# Redesigning a minibinder against chorismate mutase, one step at a time

The target is chorismate mutase from Alphaproteobacteria; the sequence shown may be one domain of it. The binder is an 89-residue minibinder.

Target sequence: MTADTQSLLAPYRDQLNEIDETLVTLVAERLTICAQVAHTKRRHGIAMMQPDRVEEVKSRCAKLGADQGLDPEFVRALYGLIIGEACALEDRIIER

Starting binder sequence: GEAAELRRRVRILRRAFRRERRRYAHHGGRGSREFARFLRRAAREARRLIERVEAVESMTNRQKFKLINQAQEVRRKSKEKLEEIENGN

The predicted pose of the binder on its target:
């Protein structure tokens, strides 16, 4: 018990916390761009739901992840959550 | 209404796909011609459902995305499995 769990894991937890801050910030920045895209779609009468583009994004990101050793199905699921949130944002913009 | 009907049809498609995939795996790949016919039908149905969901006025963009995403995963996995079967895997 001379080295406790906190002392042993703290450096890694610190690194993970910094990564998580960056990850959350990038997701928020992505949503900001999605909001700009949604305003453009609204202004020009473009359909908000673009299934071919959604599949293109998911496939591209799955390949990027696979090239770095990530499970492509994990990346697809991650982008399902991210794009789903972007769709919810678009709904709020349309209601205005 | 149409939204409820489309939700039901996507659910049925997903269940059928999972059931048929399990059956094919359980029998060690026997019945590949029958499974390939199912996969082609599943991919076509998924595409039609995606198109219909796009057009539903009563659905929010988030609601459409959820159903489209579910149907698109069936479509994608069906096409991938068809390629495996047709390549003799």
């Amino acid at each position: 018990m001379t080295a406790d769990t906190q002392s042993l894991l703290a450096p890694y937890r610190d690194q993970l916390n910094e990564i998580d801050e960056t990850l959350v910030t990038l997701v928020a920045e992505r949503l900001t761009i999605c909001a700009q895209v949604a305003h453009t779609k609204r202004r020009h009468g473009i359909a908000m739901m673009q299934p071919d583009r959604v599949e293109e994004v998911k496939s591209r990101c799955a390949k990027l992840g696979a090239d770095q050793g990530l499970d492509p199905e994990f990346v697809r699921a991650l982008y399902g959550l991210i794009i789903g949130e972007a769709c919810a944002l678009e709904d709020r913009i349309i209601e205005r | 209404g149409e939204a409820a009907e489309l939700r039901r049809r996507v659910r049925i498609l997903r269940r059928a796909f999972r059931r048929e995939r399990r059956r094919y795996a359980h029998h060690g790949g026997r019945g590949s011609r029958e499974f390939a016919r199912f996969l082609r039908r599943a991919a076509r149905e998924a595409r039609r459902l995606i198109e219909r969901v796009e057009a539903v006025e009563s659905m929010t963009n988030r609601q459409k995305f959820k159903l489209i995403n579910q149907a698109q995963e069936v479509r994608r996995k069906s096409k991938e499995k068809l390629e495996e079967i047709e390549n003799g895997n």

Every structure and every effect on binding described here comes from a prediction model, not from a laboratory test.

## Step 1: p.Gln72Leu

The first mutation is in the binder's helix 3. In the starting design, Gln72 lies against the target's Glu55 and makes no other contact there.

Carrying p.Gln72Leu, the binder is predicted to bind better than the running best, which at this point is the starting design. The mutation is carried forward.

Leu72 still rests against the target's Glu55 and now also reaches Val54. The binder's Asn61 gives up its contact with the target's Met48. The gain probably reflects a greasy side chain meeting a greasy neighbor, where glutamine offered a polar one.

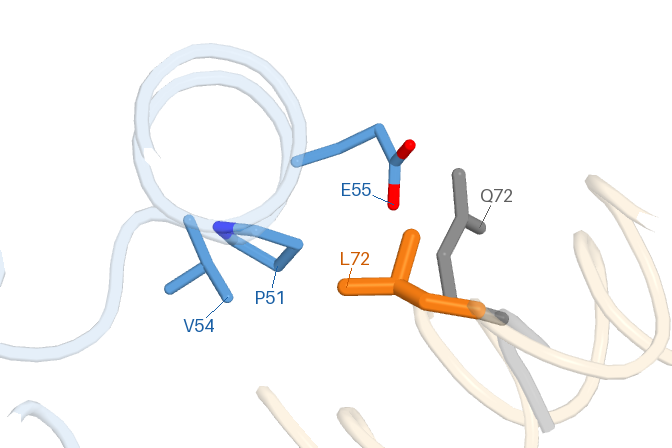
Close-up of p.Gln72Leu beside the target's Val54, Pro51 and Glu55, with the old side chain in gray, the new one in orange and the target's residues in blue. Here and below, any dashes link polar atoms that lie close in one sampled model; a bond that most other predictions lack is treated as absent in the text.

## Step 2: p.Glu54Met

Glu54 sits in the binder's helix 2, where it leans on the target's Pro51. The mutation swaps its negative charge for a long, uncharged side chain.

With p.Glu54Met installed, the binder is predicted to prove an equivalent binder. The running best stays as it was, with Glu54.

Met54 keeps the contact with the target's Pro51 and adds one with Met49. Nearby, the binder's Asn61 regains the target's Met48 but loses its hydrogen bond to Glu90. That loss may offset the extra hydrophobic contact.

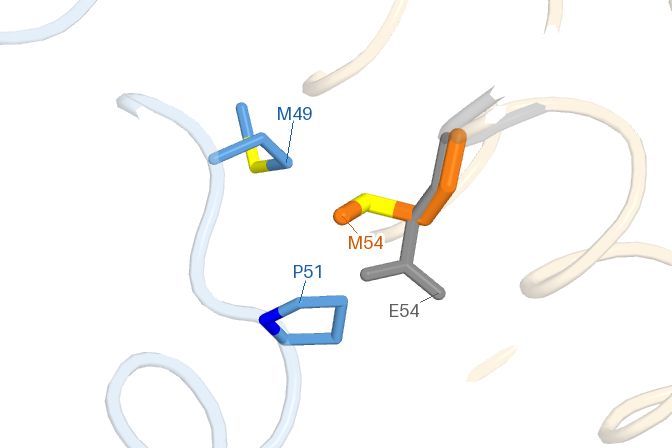
Close-up of p.Glu54Met beside the target's Met49 and Pro51.

## Step 3: p.Arg76Asp

Arg76 of the binder, in helix 3, faces a mixed patch of charge. It forms a salt bridge with the target's Glu73, and it also lies against the target's Arg76, a residue of the same charge. The mutation reverses the binder's charge at this spot.

Assuming the binder acquires p.Arg76Asp, the complex with the target is predicted to be less stable. The running best keeps Arg76.

Asp76 loses the salt bridge and ends up near the target's Glu55, negative facing negative. The binder's own Glu73 also loses its salt bridge with the target's Lys58. Some contacts appear elsewhere, including a salt bridge from the binder's Lys77 to the target's Glu73, but they don't seem to make up for the unfavorable charge.

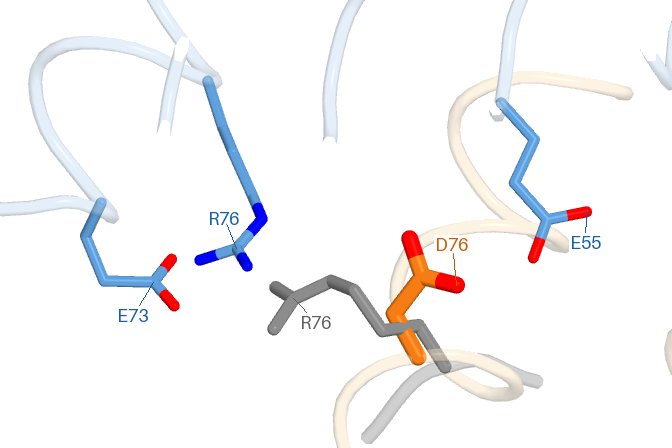
Close-up of p.Arg76Asp beside the target's Glu55, Glu73 and Arg76.

## Step 4: p.Arg62Tyr + p.Arg76Lys

Both mutations are in the binder's helix 3. The side chain of Arg62 hydrogen-bonds to the backbone of the target's Gly84, forms a salt bridge with Glu85 and rests against Ala88, while its backbone hydrogen-bonds to Asp91. Arg76 has the contacts described in the previous step.

Let's talk about p.Arg62Tyr + p.Arg76Lys. The pair is predicted to help binding to the target, and both mutations are carried forward.

Tyr62 gives up the polar side-chain contacts and lies against the target's Gly84 and Ala88, keeping the backbone hydrogen bond to Asp91. Lys76 loses the salt bridge with the target's Glu73 but stays against Arg76. Tyrosine's aromatic ring plausibly suits the small residues at Gly84 and Ala88, though the pair doesn't show which mutation matters more.

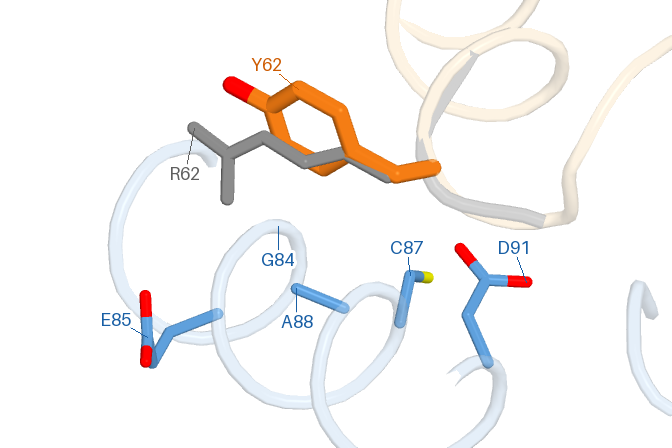
Close-up of p.Arg62Tyr beside the target's Gly84, Glu85, Cys87, Ala88 and Asp91.

## Step 5: p.Glu54Asn + p.Ala71Leu

This step returns to position 54 in helix 2, where Glu54 touches only the target's Pro51. It also enlarges Ala71 in helix 3, which has no lasting contact with the target.

Logged: p.Glu54Asn + p.Ala71Leu. Predicted affinity for the target: improved. Both mutations join the running best.

Asn54 hydrogen-bonds through its side chain to the backbone of the target's Met49 and rests against both Met49 and Pro51. Leu71 still makes no lasting contact with the target, and the binder's Phe65 loses its touch on Val54. The new hydrogen bond is a likely contributor, but Leu71 could also matter in ways the contacts don't reveal.

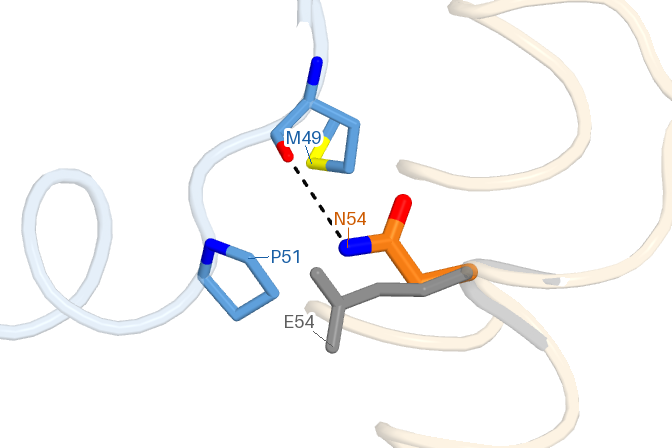
Close-up of p.Glu54Asn beside the target's Met49 and Pro51.

## Step 6: p.Ala25His + p.Glu73Asp

Ala25, in the binder's helix 1, doesn't touch the target in any lasting way. Glu73, in helix 3, forms salt bridges with the target's Lys58 and Arg76. Aspartate keeps the negative charge on a shorter side chain.

With p.Ala25His + p.Glu73Asp in place, predicted binding stays level. Neither mutation is kept.

His25 remains out of contact, and Asp73 holds both salt bridges. Keeping the charge seems to be enough here.

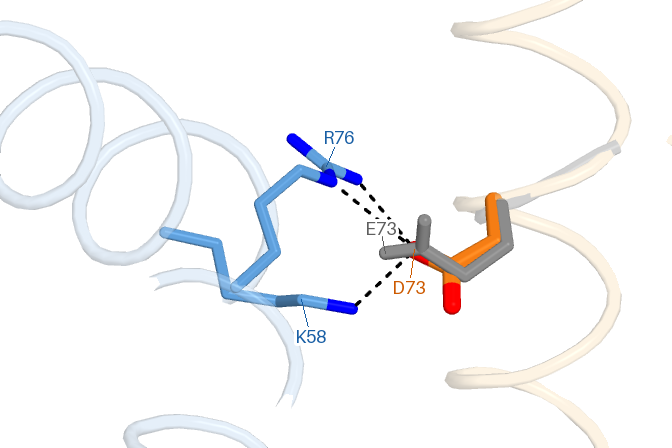
Close-up of p.Glu73Asp beside the target's Lys58 and Arg76.

## Step 7: p.Asn61Phe

Asn61, in helix 3, is a busy residue. It touches the target's Met48, Met49 and Cys87, its side chain hydrogen-bonds to Glu90, and its backbone hydrogen-bonds to Asp91. The mutation puts a large aromatic ring in its place.

Carrying p.Asn61Phe, the binder is predicted to bind worse than the running best. Asn61 stays.

Phe61 keeps Met48 and the backbone hydrogen bond, and lies against the target's Glu90, Asp91 and Ile94. It loses Met49, Cys87 and the side-chain hydrogen bond. A likely reason is that phenylalanine can't replace that bond and sets a nonpolar ring beside two acidic residues.

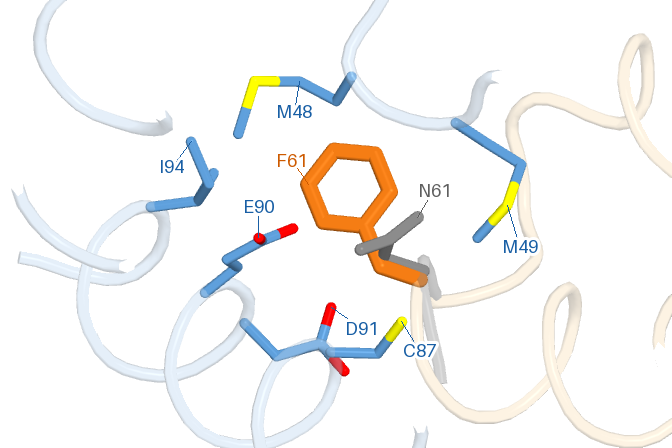
Close-up of p.Asn61Phe beside the target's Met48, Met49, Cys87, Glu90, Asp91 and Ile94.

## Step 8: p.Glu73Asp + p.Asn89Asp

The shorter acid at position 73 is paired here with a change at the binder's last residue. Asn89 lies in a loop and has no lasting contact with the target, while Glu73 bridges the target's Lys58 and Arg76.

With p.Glu73Asp + p.Asn89Asp installed, the binder is predicted to prove an equivalent binder. The running best is unchanged.

Asp73 again pairs with both basic residues, and Asp89 stays clear of the target. With the contacts preserved, a level result is unsurprising.

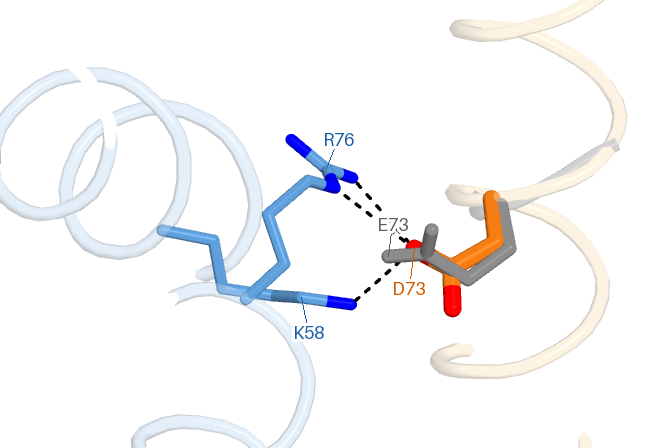
Close-up of p.Glu73Asp beside the target's Lys58 and Arg76.

## Step 9: p.Lys76Tyr

Lys76, in helix 3, rests against the target's Arg76 even though both are positively charged. Tyrosine removes the binder's charge and adds an aromatic ring.

Assuming the binder acquires p.Lys76Tyr, the complex with the target is predicted to be as stable as before. Lys76 stays in the running best.

Tyr76 still lies against the target's Arg76, now without the like charge. Relieving that repulsion brings no visible gain, and the contacts don't say why.

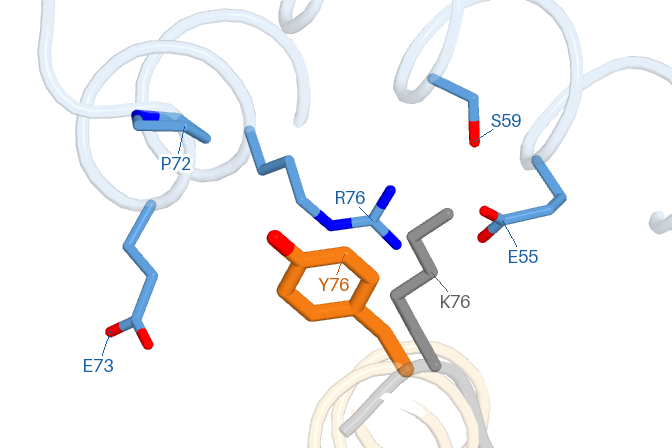
Close-up of p.Lys76Tyr beside the target's Glu55, Ser59, Pro72, Glu73 and Arg76.

## Step 10: p.Glu73Asp

Here the aspartate at position 73 stands alone, with no second mutation to cloud the reading. Glu73 starts from its two salt bridges, to the target's Lys58 and Arg76.

Let's talk about p.Glu73Asp. It isn't predicted to change binding to the target, and Glu73 is retained.

Asp73 keeps both salt bridges. The binder's Lys76 no longer sits so close to the target's Arg76, but this small shift doesn't register in the outcome. Either acid appears to serve.

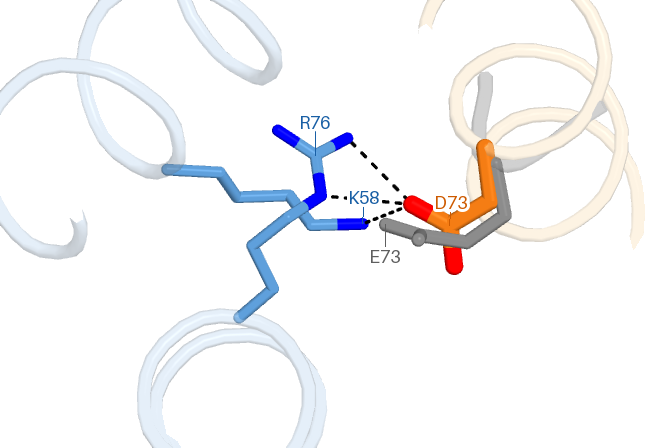
Close-up of p.Glu73Asp, tested alone, beside the target's Lys58 and Arg76.

## Step 11: p.Tyr62Lys + p.Leu72Val

Two helix 3 residues change together. Tyr62 lies against the target's Gly84 and Ala88, with its backbone hydrogen-bonded to Asp91. Leu72 covers the target's Val54 and Glu55.

Logged: p.Tyr62Lys + p.Leu72Val. Predicted affinity for the target: worsened, and by a wide margin. Neither mutation is kept.

Lys62 retains Ala88 and the backbone hydrogen bond but drops Gly84. Val72 retains only Glu55, although the binder's Phe65 picks up Val54. Losing the aromatic ring and trimming the leucine may both cost something; the pair can't divide the blame.

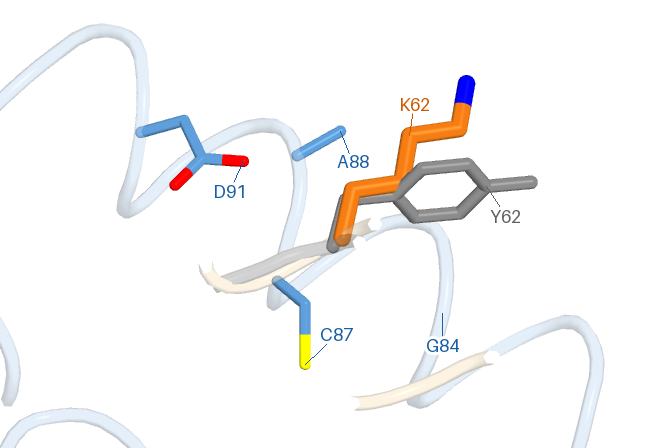
Close-up of p.Tyr62Lys beside the target's Gly84, Cys87, Ala88 and Asp91.

## Step 12: p.Asn61Gln + p.Leu72Val

Valine at position 72 now comes with a longer amide at position 61. Asn61 has the web of contacts described in step 7, including its side-chain hydrogen bond to the target's Glu90.

With p.Asn61Gln + p.Leu72Val in place, predicted binding falls. The running best keeps Asn61 and Leu72.

Gln61 hydrogen-bonds to the backbone of the target's Met49 and touches Met48, Cys87, Asp91 and Ile94, but it loses the bond to Glu90. Val72 again misses Val54. Glutamine's extra length may misplace the amide, though valine could share the cost.

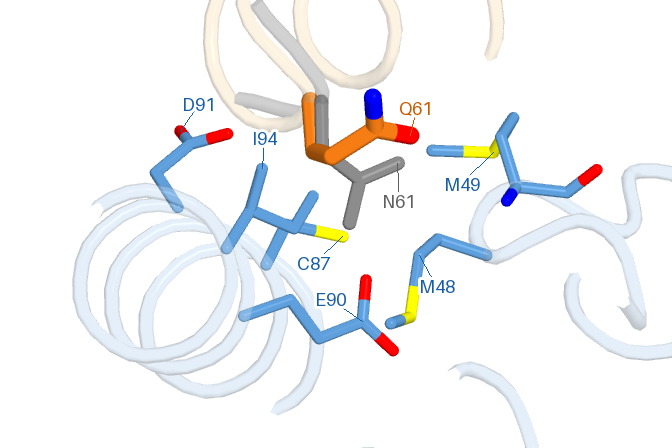
Close-up of p.Asn61Gln beside the target's Met48, Met49, Cys87, Glu90, Asp91 and Ile94.

## Step 13: p.Asn54Leu + p.Asn61Phe

Both asparagines that hydrogen-bond to the target change at once. Asn54 bonds to the backbone of Met49, and Asn61 to Glu90.

Carrying p.Asn54Leu + p.Asn61Phe, the binder is predicted to bind far worse than the running best. Both mutations are dropped.

Neither Leu54 nor Phe61 keeps a lasting contact with the target, and the binder's Lys64 and Ile68 both lose Met49. Two nonpolar side chains can't replace the lost polar bonds, which probably contributes. Phe61 alone was already predicted to hurt; Leu54 has no test of its own.

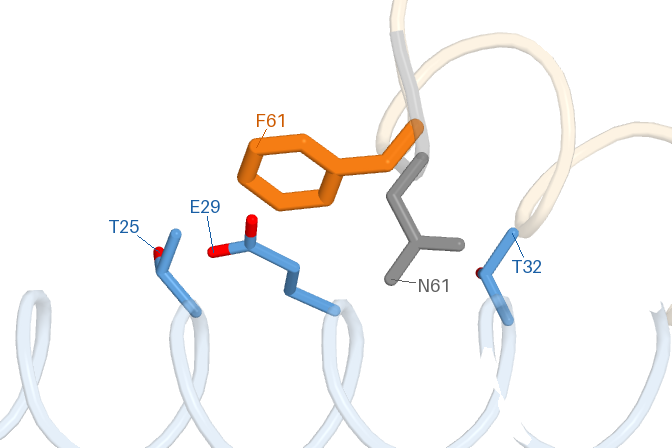
Close-up of p.Asn61Phe in its new pose, with the old binder laid onto it, beside the target's Thr25, Glu29 and Thr32.

## Step 14: p.Tyr62Gly + p.Phe65Leu

Two aromatic residues of helix 3 are cut back. Tyr62 covers the target's Gly84 and Ala88, while Phe65 touches Met49, Gly80, Ile83, Gly84 and Cys87.

With p.Tyr62Gly + p.Phe65Leu installed, the binder is predicted to prove a far inferior binder. The running best stands.

Gly62 keeps only its backbone hydrogen bond to the target's Asp91. Leu65 holds most of the old contacts and gains Val54, but loses Gly80. The binder's Asn61 also exchanges its bond to Glu90 for one to Asp91. The missing side chain at position 62 is a likely cost, but the share due to Leu65 is unknown.

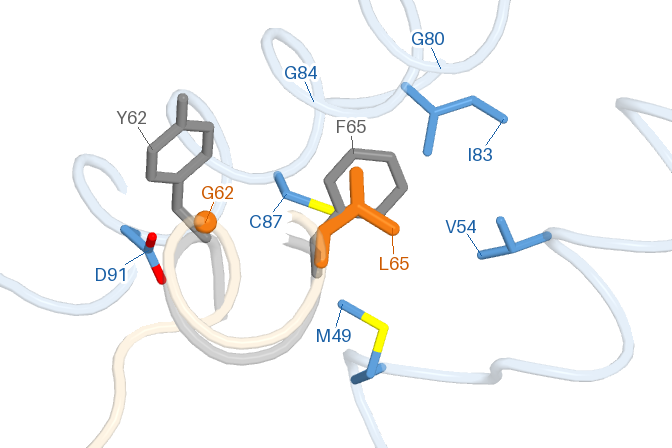
Close-up of p.Tyr62Gly + p.Phe65Leu beside the target's Met49, Val54, Gly80, Ile83, Gly84, Cys87 and Asp91.

## Step 15: p.Asn69Lys + p.Lys76Arg

Asn69, in helix 3, hydrogen-bonds to the target's Lys58. Lys76 lies against the target's Arg76, and arginine would restore the starting residue there.

Assuming the binder acquires p.Asn69Lys + p.Lys76Arg, the complex with the target is predicted to be less stable. Neither mutation is kept.

Lys69 makes only a faint contact with the target's Lys58. Arg76 recovers its salt bridge with the target's Glu73, but the binder's Glu73 loses its own with Lys58. Placing a positive charge near Lys58 is a plausible cause.

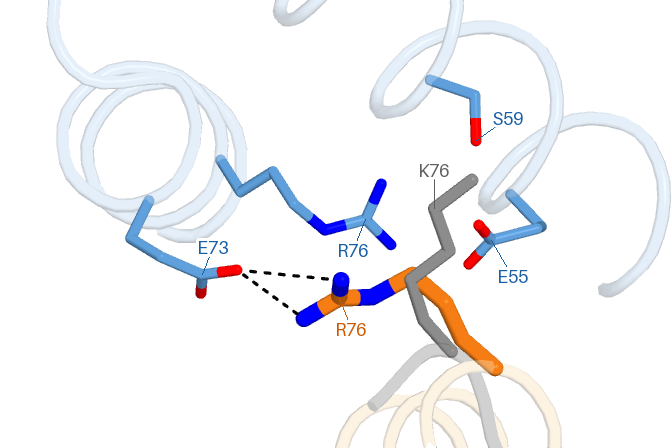
Close-up of p.Lys76Arg beside the target's Glu55, Ser59, Glu73 and Arg76.

## Step 16: p.Asn69Lys + p.Glu73Tyr

Lysine at position 69 is now joined by a tyrosine at position 73. The outgoing Glu73 holds salt bridges with the target's Lys58 and Arg76.

Let's talk about p.Asn69Lys + p.Glu73Tyr. The pair is predicted to hurt binding to the target badly, and the running best doesn't change.

Tyr73 finds no lasting contact, so both salt bridges vanish, and Lys69 again barely meets Lys58. A new salt bridge from the binder's Arg75 to the target's Asp52 doesn't rescue the design. Removing a negative charge and adding a positive one beside two basic residues fits the drop.

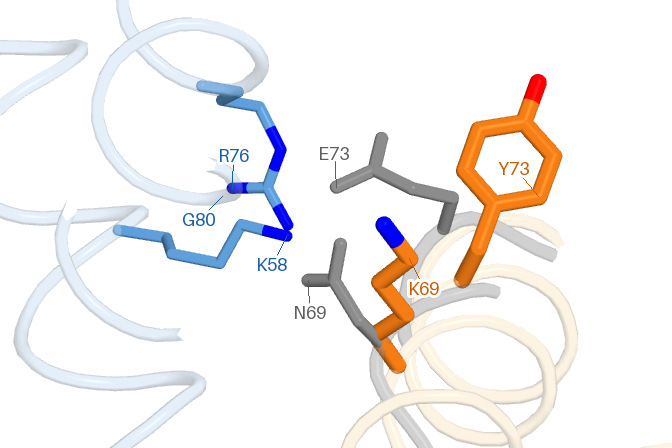
Close-up of p.Asn69Lys + p.Glu73Tyr beside the target's Lys58, Arg76 and Gly80.

## Step 17: p.Asn69Tyr + p.Lys76Asp

Position 69 receives a large aromatic residue, and position 76 a negative charge. Asn69 starts with its hydrogen bond to the target's Lys58, and Lys76 with its contact against Arg76.

Logged: p.Asn69Tyr + p.Lys76Asp. Predicted affinity for the target: worsened, again by a wide margin. Both mutations are dropped.

On paper the new contacts look rich. Tyr69 touches the target's Val54, Lys58 and Gly80 and hydrogen-bonds to the backbone of Arg76 and Gly80, while Asp76 forms a salt bridge with Lys58. Yet Asp76 also sits close to the acidic Glu55, and the binder's Glu73 loses Arg76. These contacts don't fully explain so large a drop.

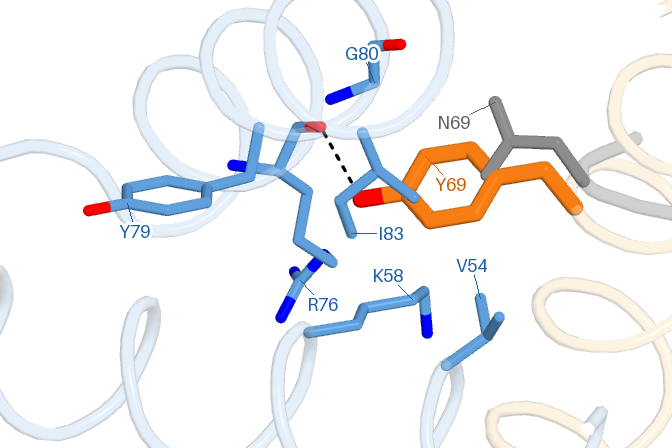
Close-up of p.Asn69Tyr beside the target's Val54, Lys58, Arg76, Tyr79, Gly80 and Ile83.

## The final design

The overall best is the design reached at step 5. It carries p.Glu54Asn + p.Arg62Tyr + p.Ala71Leu + p.Gln72Leu + p.Arg76Lys, and is predicted to bind far better than the starting design.

Final binder sequence: GEAAELRRRVRILRRAFRRERRRYAHHGGRGSREFARFLRRAAREARRLIERVNAVESMTNYQKFKLINQLLEVRKKSKEKLEEIENGN

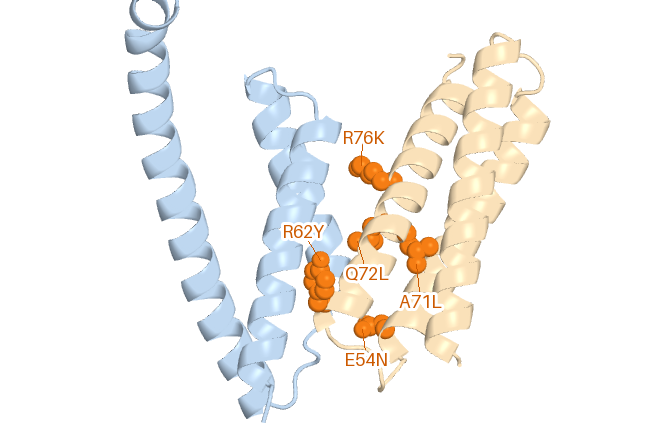
The whole final complex, with the target in pale blue, the binder in pale orange and the side chains that differ from the start as orange spheres.

## What this target wants from a binder

The predictions favor a helix 3 that carries most of the interface, supported by helix 2. Leucine suits position 72, beside the target's Val54 and Glu55; valine appears only in pairs that lose ground. Tyrosine at 62 fits against Gly84 and Ala88, and the pairs that replace it with lysine or glycine fare far worse. Phe65 fills the neighboring greasy surface, though its only replacement was tested alongside Gly62.

Polar side chains matter where they meet specific partners. Asparagine is favored at 61, since phenylalanine alone hurts and glutamine comes in a losing pair. Asparagine also looks good at 54, near Met49, although it arrived with Leu71. At 69, asparagine is the safest choice: lysine and tyrosine appear only in losing pairs.

Charge needs matching to the surroundings. Position 73 wants an acid facing the target's Lys58 and Arg76, and glutamate and aspartate are predicted to serve equally well. Position 76 tolerates lysine or tyrosine, but aspartate, close to the target's Glu55, is best avoided. Ile50 and Ile68 also touch the target's Pro51, but neither was varied, so their importance remains open.